# Nanobody variants against an archaeal DUF35 domain-containing protein

The target surface covered by the nanobody consisted mostly of β-strands, bordered by loops and helical residues. It belonged to an archaeal DUF35 domain-containing protein and mixed threonines with hydrophobic and charged side chains.

Target sequence: MTDTQDGSYDAFLDALEAGDGYYYECSNGHALVPPRRVCPHCGDRELERVTLPETGELVTHTTVAVPTPQFEDDAPYVTAIATFGSVKLTGILQNVDPSDVEIGQEVTVAVESAETTDERTITFHPHD

Starting nanobody (VHH): QLQLVESGGGLVQPGGSLRLSCEASGFTEVFLYMGWYRQAPGKQRELVAYILVGGPPLYADSVKGRFTISRDNAKNTVYLQMNSLRPEDTAIYYCAKSDQLFIDEQYFYWGKGTPVTVSS

Co-folded model of the target and the binder:
């Protein structure tokens, strides 16, 4: 696996889109997302692939009501951090009224292309 | 050597504009998170704006509509355009970067800061 400048982030997103999300853990127990070849915390190169749980729990959220010009069509939106097992991900929380968002609620993760940048972003959706 | 170098700070009159730059060097990973924080004398450091790869930028309520964050991935640089500056925007502005997909200050790399003073 190549590192993020060689497309390891893209490979991570591809796997996430396919329902095969994963991260790495080093032999000293540090979790790596996106996956890396070397643990940035301790330098360990013994890495194990760990399946990313299908659901996570919201840790924080922030609502954006007034977008910048380049994201005008995407507002309002909620950005959030969610914990999936040993890792945290940041993404855009969708399909929820911002006033109904609760810390600790369960979410699933997906990948969507941003309309204004063509870059892919991580999205969260309430778990039924 | 991993470094974040801010520039563009200075003294400006109320209503004026400044453009801050933060260049990241020595990093081998893709730019995933970069943001701006500020700290006024006697206050805690606070978020100003951040941008995450693939996501729209986010702003603190106090700067929405006046500040614009942008980035140039080819130069590994993030910018903060600050318009309609007010005296309460006076602070040292810090660039922050993470190579993780989450926002946790203990995992941030920080720049040394660039001072901004808004005064008559």
């Amino acid at each position: 696996m190549t590192d993020t400048q060689d497309g390891s982030y893209d490979a991570f997103l591809d796997a996430l889109e396919a329902g095969d999300g994963y991260y790495y853990e080093c032999s000293n127990g540090h979790a790596l997302v996106p996956p890396r070849r070397v643990c940035p915390h301790c330098g360990d190169r013994e890495l194990e692939r760990v399946t990313l749980p299908e659901t996570g729990e919201l840790v924080t959220h922030t609502t954006v009501a007034v977008p910048t010009p380049q994201f005008e069509d995407d507002a309002p939106y909620v950005t959030a951090i969610a914990t999936f097992g040993s890792v945290k991900l940041t993404g855009i929380l969708q399909n929820v009224d911002p006033s109904d968002v609760e810390i600790g609620q369960e979410v699933t993760v997906a990948v969507e292309s941003a309309e204004t940048t063509d870059e892919r972003t991580i999205t969260f959706h309430p778990h039924d | 050597q991993l470094q974040l170098v801010e520039s563009g700070g200075g003294l400006v009159q109320p209503g004026g504009s400044l453009r801050l730059s933060c260049e990241a060097s020595g990093f081998t990973e893709v730019f995933l998170y970069m943001g701006w924080y500020r700290q006024a004398p006697g206050k805690q450091r606070e978020l100003v704006a951040y941008i995450l790869v693939g996501g729209p930028p986010l702003y603190a309520d106090s700067v929405k509509g006046r500040f614009t964050i942008s980035r140039d991935n080819a130069k590994n640089t993030v910018y903060l355009q600050m318009n309609s500056l007010r005296p309460e925007d006076t602070a040292i502005y810090y660039c922050a970067k993470s190579d993780q997909l989450f926002i946790d200050e203990q995992y941030f790399y920080w720049g040394k800061g660039t001072p901004v003073t808004v005064s008559s």

All structures were computed, and each outcome reflected a model's assessment of the interface rather than a measurement. Each variant was built on, and compared with, the best design so far, called the incumbent. Numbering ran sequentially along each chain, and all changes were in the binder's complementarity-determining regions (CDRs).

## CDR2 and the neighbouring loops

G54Q gave a polar side chain to a CDR2 glycine whose contacts were unknown, because the starting design could not be placed reliably on the target. Under this change, predicted affinity went down. The variant's placement was also uncertain, so no contact explained the result.

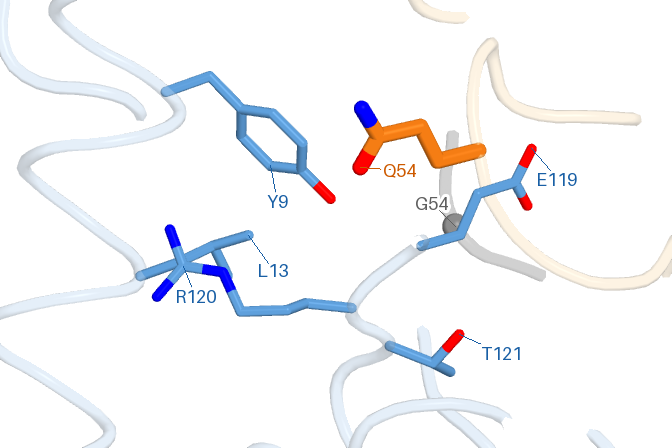
G54Q is shown with target Y9, E119, R120 and T121, with the old residue in gray, the new one in orange and the target's residues in blue. These views use one predicted model apiece and draw its polar contacts as dashes; the text goes by what most predictions agree on, which may be fewer bonds.

G55R replaced the next glycine with a long, positively charged residue. The modelled consequence for complex formation was a loss. No dependable binding geometry emerged, leaving open whether size or charge mattered.

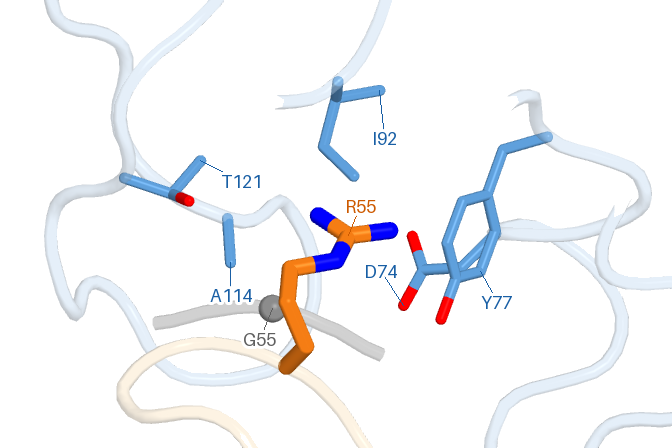
G55R is shown with target D74, Y77, I92 and T121.

L52K exchanged a CDR2 leucine for lysine. Predicted affinity was compromised. Putting a charge in place of a hydrophobic side chain may have been costly, but the complex was too uncertain to confirm this.

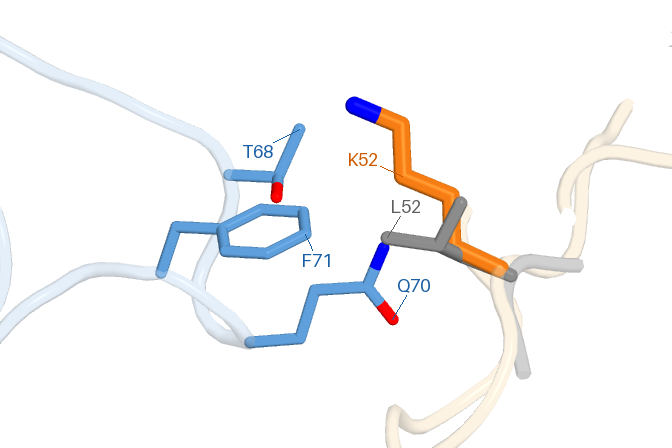
L52K is shown with target T68, Q70 and F71, with the old binder laid onto the new pose.

L32R+P56T+L58P+D104S altered all three CDRs, removing one proline from CDR2 and introducing another. Compared with the incumbent, this binder showed a loss of predicted affinity. Its pose was unresolved, and no single change could be blamed.

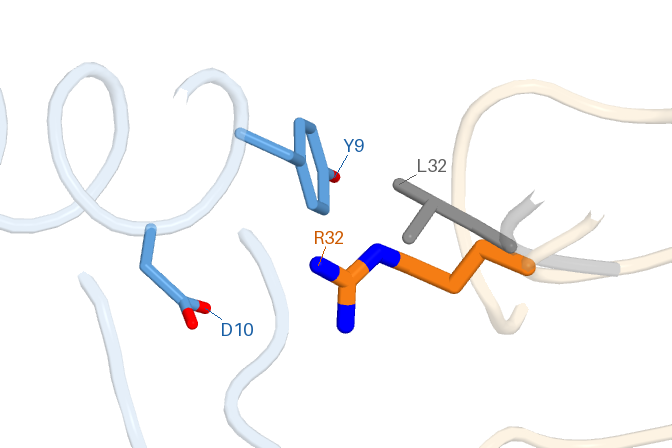
L32R is shown with target Y9 and D10, with the old binder superimposed on the new pose.

L32K changed only the CDR1 leucine. Predicted affinity fell, again without a trustworthy pose. Both variants with a positive charge here had fared worse, which suggested a preference for a hydrophobic residue, although only lysine was tested alone.

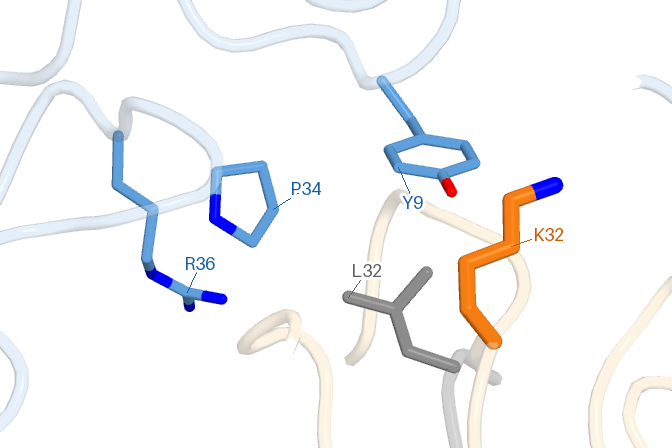
Binder change L32K is shown with target Y9, P34 and R36.

T28I+V53Y+G54Y+D104N put two tyrosines in CDR2, made CDR1 more hydrophobic and removed a charge from CDR3. The computed effect on complex formation was a loss. No contacts could be assigned to explain it, and the starting design remained the incumbent.

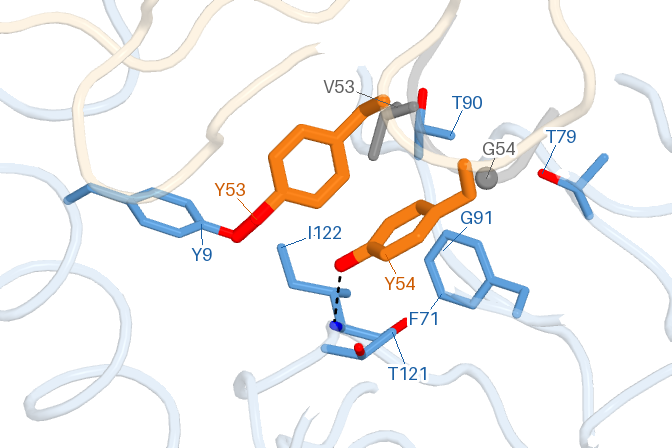
G54Y and V53Y are shown with target Y9, F71, T90 and T121, with the old binder laid onto the new pose.

G55Q replaced the second CDR2 glycine, whose contacts were still undefined, with a neutral amide. Predicted affinity improved, and the variant became the incumbent. The binder now had a well-defined pose, in which Q55 hydrogen-bonded to the backbone of target T90 and I122 and lay against T90 and G91. An amide can both donate and accept hydrogen bonds, which may explain why glutamine helped in this background where arginine had not.

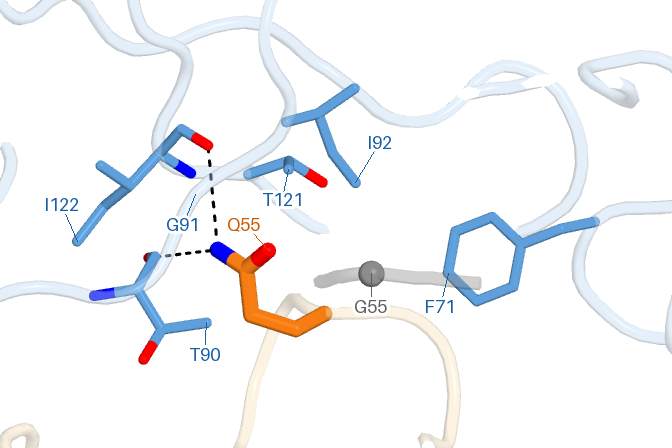
G55Q is shown with target T90, G91, I92 and I122.

G54Y placed an aromatic ring on the adjacent glycine, whose backbone hydrogen-bonded to target T121. Relative to the new incumbent, the variant lost predicted affinity. Its placement became uncertain again. Every replacement of G54 had accompanied a worse result, suggesting that the loop needed the small size or backbone freedom of glycine.

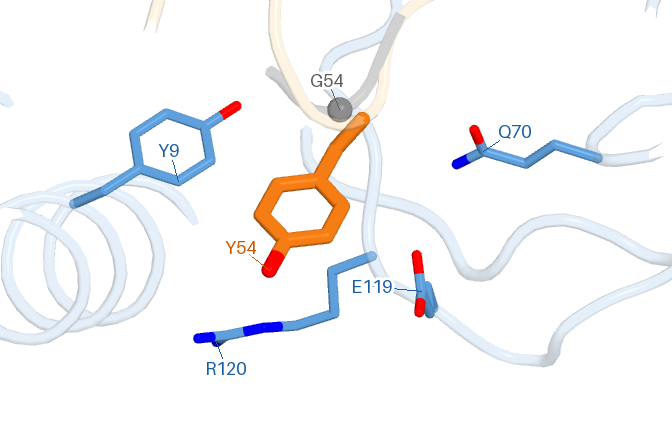
G54Y is shown with target Y9, Q70, E119 and R120.

## CDR3 and the target strands at A31 and K88

F102N replaced a CDR3 phenylalanine that rested against target A31, V33 and K88. Under this change, predicted affinity rose sharply, and N102 was carried forward with Q55. The asparagine hydrogen-bonded to the backbone of target A31 and K88 and contacted V87. These backbone groups probably suited a compact amide better than a ring unable to pair with them. Elsewhere, binder Y50 gained a hydrogen bond to target T90 as Q55 lost its own, and binder D99 shifted its packing from target P40 to R36.

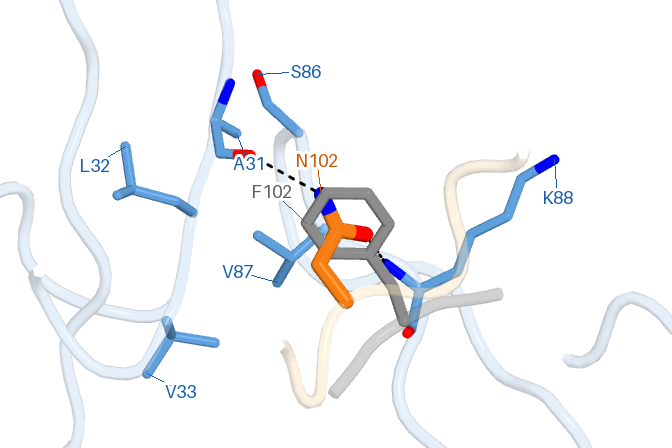
F102N is shown with target A31, V33, V87 and K88.

## The margins near target T68 and the N-terminus

P57I replaced a CDR2 proline that leaned on target T68. It made no appreciable difference to modelled complex formation and was not kept. Isoleucine touched the same threonine, so the two side chains appeared to serve similarly. Binder E29 gained a salt bridge to target R36 while binder Y50 lost contact with target T90, shifts that may have offset each other.

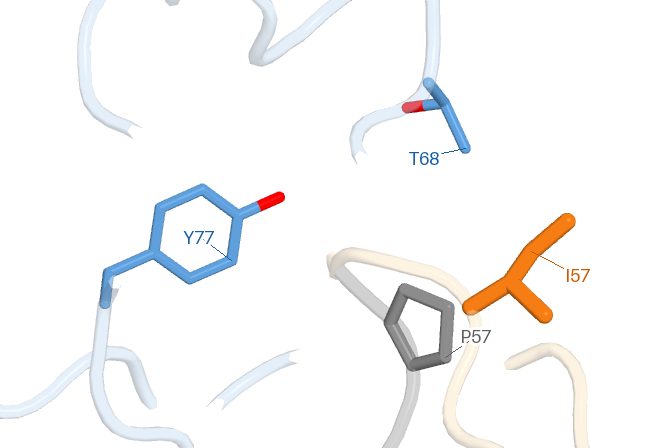
P57I is shown with target T68 and Y77.

V30H changed a CDR1 valine that only grazed target T2. Predicted affinity was essentially unaltered, and the incumbent stayed. Histidine lay against target Q5 and hydrogen-bonded to its backbone, but contacts so near a potentially mobile chain end may have been worth little.

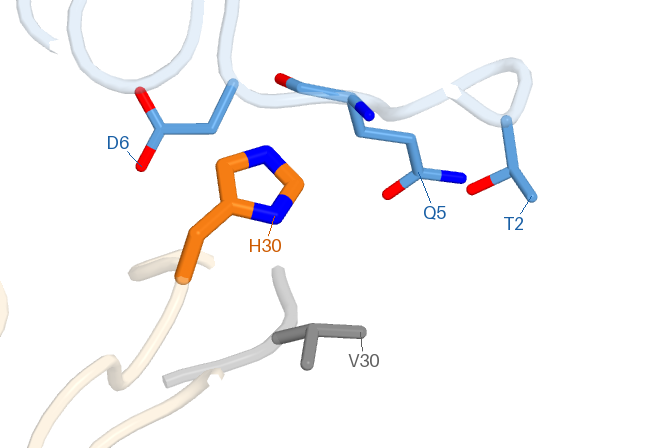
V30H is shown with target T2, Q5 and D6.

## Across the CDR2 and CDR3 contact surfaces

Q55G+N102T+Q106D+Y107N changed four hydrogen-bonding residues. Binder Q55 had bonded to the target backbone at I122, N102 at A31 and K88, and Y107 at A31, while Q106 had bonded to target H41. Compared with the incumbent, the variant showed a loss of predicted affinity. All those bonds disappeared, as did the backbone pairing of binder I103 with target K88. T102 made only glancing contact with target V33 and K88, perhaps because threonine was too short to bridge the strands, but its effect was not isolated.

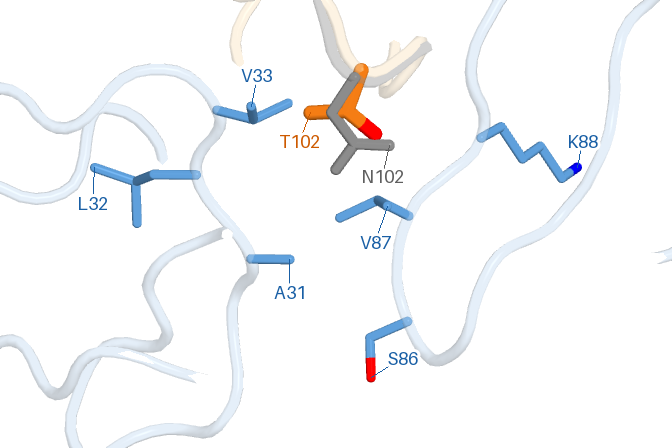
N102T is shown with target A31, V33, V87 and K88.

Y50M+L52I+P57R+Y59R was confined to CDR2. Binder Y50 had contacted target I81 and hydrogen-bonded to T90, while L52, P57 and Y59 had touched target T90, T68 and, faintly, T62, respectively. Under these changes, predicted affinity went down. M50 made no consistent contact, I52 and R57 kept their predecessors' partners, and R59 only skimmed the surface. Losing Y50 or adding two positive charges could have contributed, but the effects could not be separated.

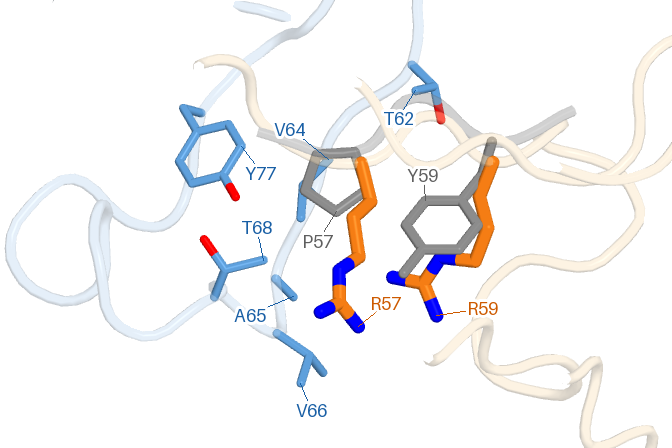
P57R and Y59R are shown with target T62, V64, V66 and T68.

D99W+L101M+N102Q+Y107L lay within CDR3. Binder D99 had formed a salt bridge with target R36, and L101 had nestled among target Y9, F12, V33 and P34. Binder N102 and Y107 had made the backbone bonds described above. The modelled consequence for complex formation was negligible, and the incumbent was retained. M101 preserved the leucine's contacts, and Q102 still bonded to target A31 and K88. W99 kept only a backbone bond to target R36, while L107 lost the tyrosine's hydrogen bond but still touched target P40 and H41. Conserved chemistry at positions 101 and 102 plausibly sustained the interface.

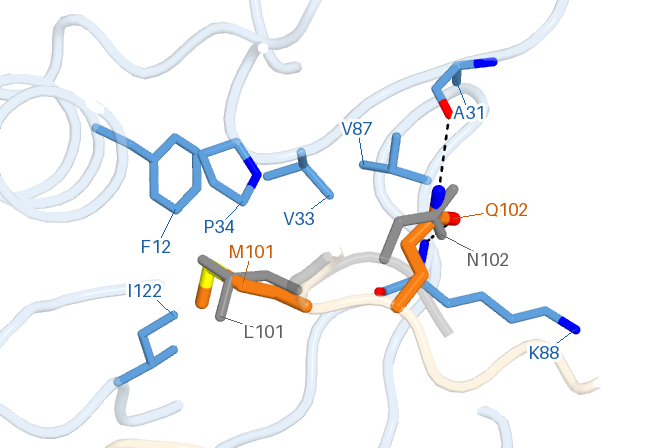
L101M and N102Q are shown with target F12, A31, V33, P34 and K88.

E29G+Q55G+P57I+Y107N spanned all three loops. Binder E29 had brushed target Q5, Q55 had engaged target T90 and I122, P57 had touched target T68, and Y107 had contacted target A31, P40 and H41. Predicted affinity improved, and all four changes were carried forward. The I57 backbone hydrogen-bonded to target T79, and binder L32 gained contact with target Y9. The two glycines made little or no contact, N107 touched only target P40, and binder G54 lost its bond to target T121.

Replacing proline frees a backbone NH, and glycine at position 55 may have let CDR2 shift to use it. No single change could be credited, however: P57I alone had been neutral, and Q55G and Y107N had also appeared in a variant that fared worse.

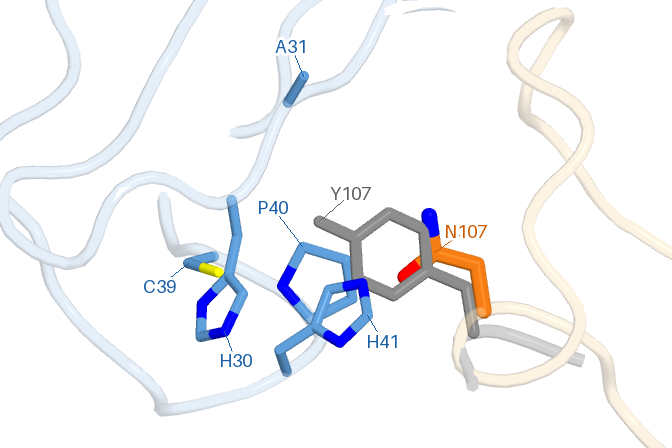
Y107N is shown with target A31, P40 and H41.

I57F enlarged the residue whose backbone bonded to target T79. Compared with the incumbent, this binder showed about the same predicted affinity, and isoleucine was kept. Phenylalanine preserved the bond and reached target V64 and T68, while binder Y59 lost its contact with V64. One packing contact may simply have replaced another.

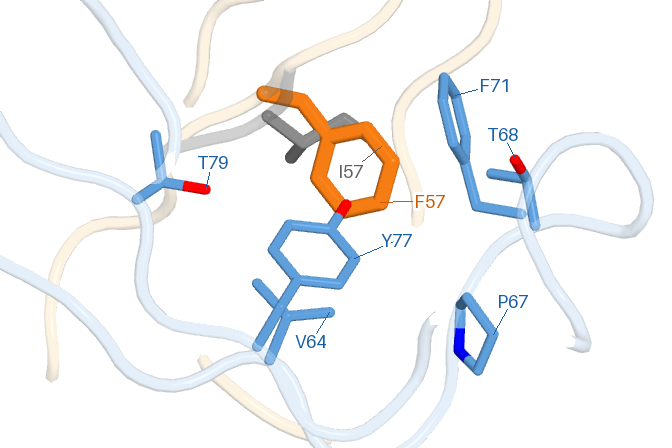
I57F is shown with target V64, T68 and T79.

## The interface as a whole

The best design was the variant produced by E29G+Q55G+P57I+Y107N. With position 55 back to glycine, it differed from the start by E29G+P57I+F102N+Y107N. Its interface was confidently modelled, and its predicted binding was far better than that of the starting design.

Final sequence: QLQLVESGGGLVQPGGSLRLSCEASGFTGVFLYMGWYRQAPGKQRELVAYILVGGPILYADSVKGRFTISRDNAKNTVYLQMNSLRPEDTAIYYCAKSDQLNIDEQNFYWGKGTPVTVSS

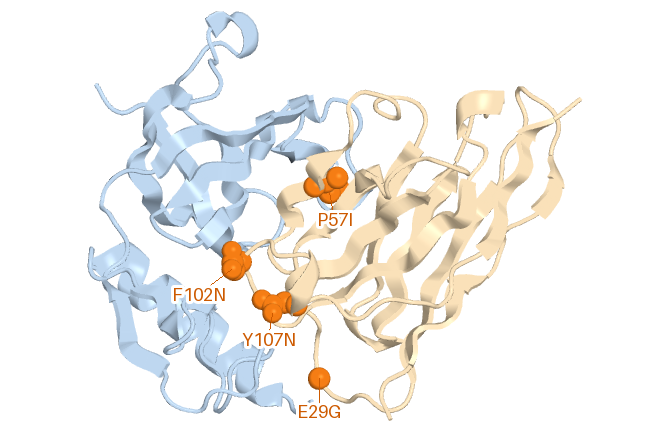
The whole final complex is shown with the target in pale blue, the binder in pale orange and the side chains that differ from the start as orange spheres.

The predictions favored a binder that paired with the target's backbone. The clearest preference was for an amide at binder position 102 bridging target A31 and K88: asparagine gave a large predicted gain on its own, and glutamine kept the same bonds in a combined variant. On either side, binder L101 and I103 paired backbone to backbone with target V33 and K88. Position 101 suited a hydrophobic side chain, leucine or methionine, against target Y9 and F12. Binder D104 and Q106 supplied polar contacts to target H41, whereas the salt bridge from binder D99 to target R36 appeared replaceable.

In CDR2, the favored design set Y50, L52 and L58 against the target strand surface of T62, T79, I81 and T90. Binder position 57 accepted isoleucine or phenylalanine while its backbone bonded to target T79, and hydrophobic binder residues L32 and V53 covered target Y9. The predictions argued against phenylalanine at binder position 102, larger residues in place of G54, and removing several hydrogen-bonding side chains at once. They also disfavored positive charges at binder positions 32, 52 and 55, although that evidence came from complexes of uncertain geometry.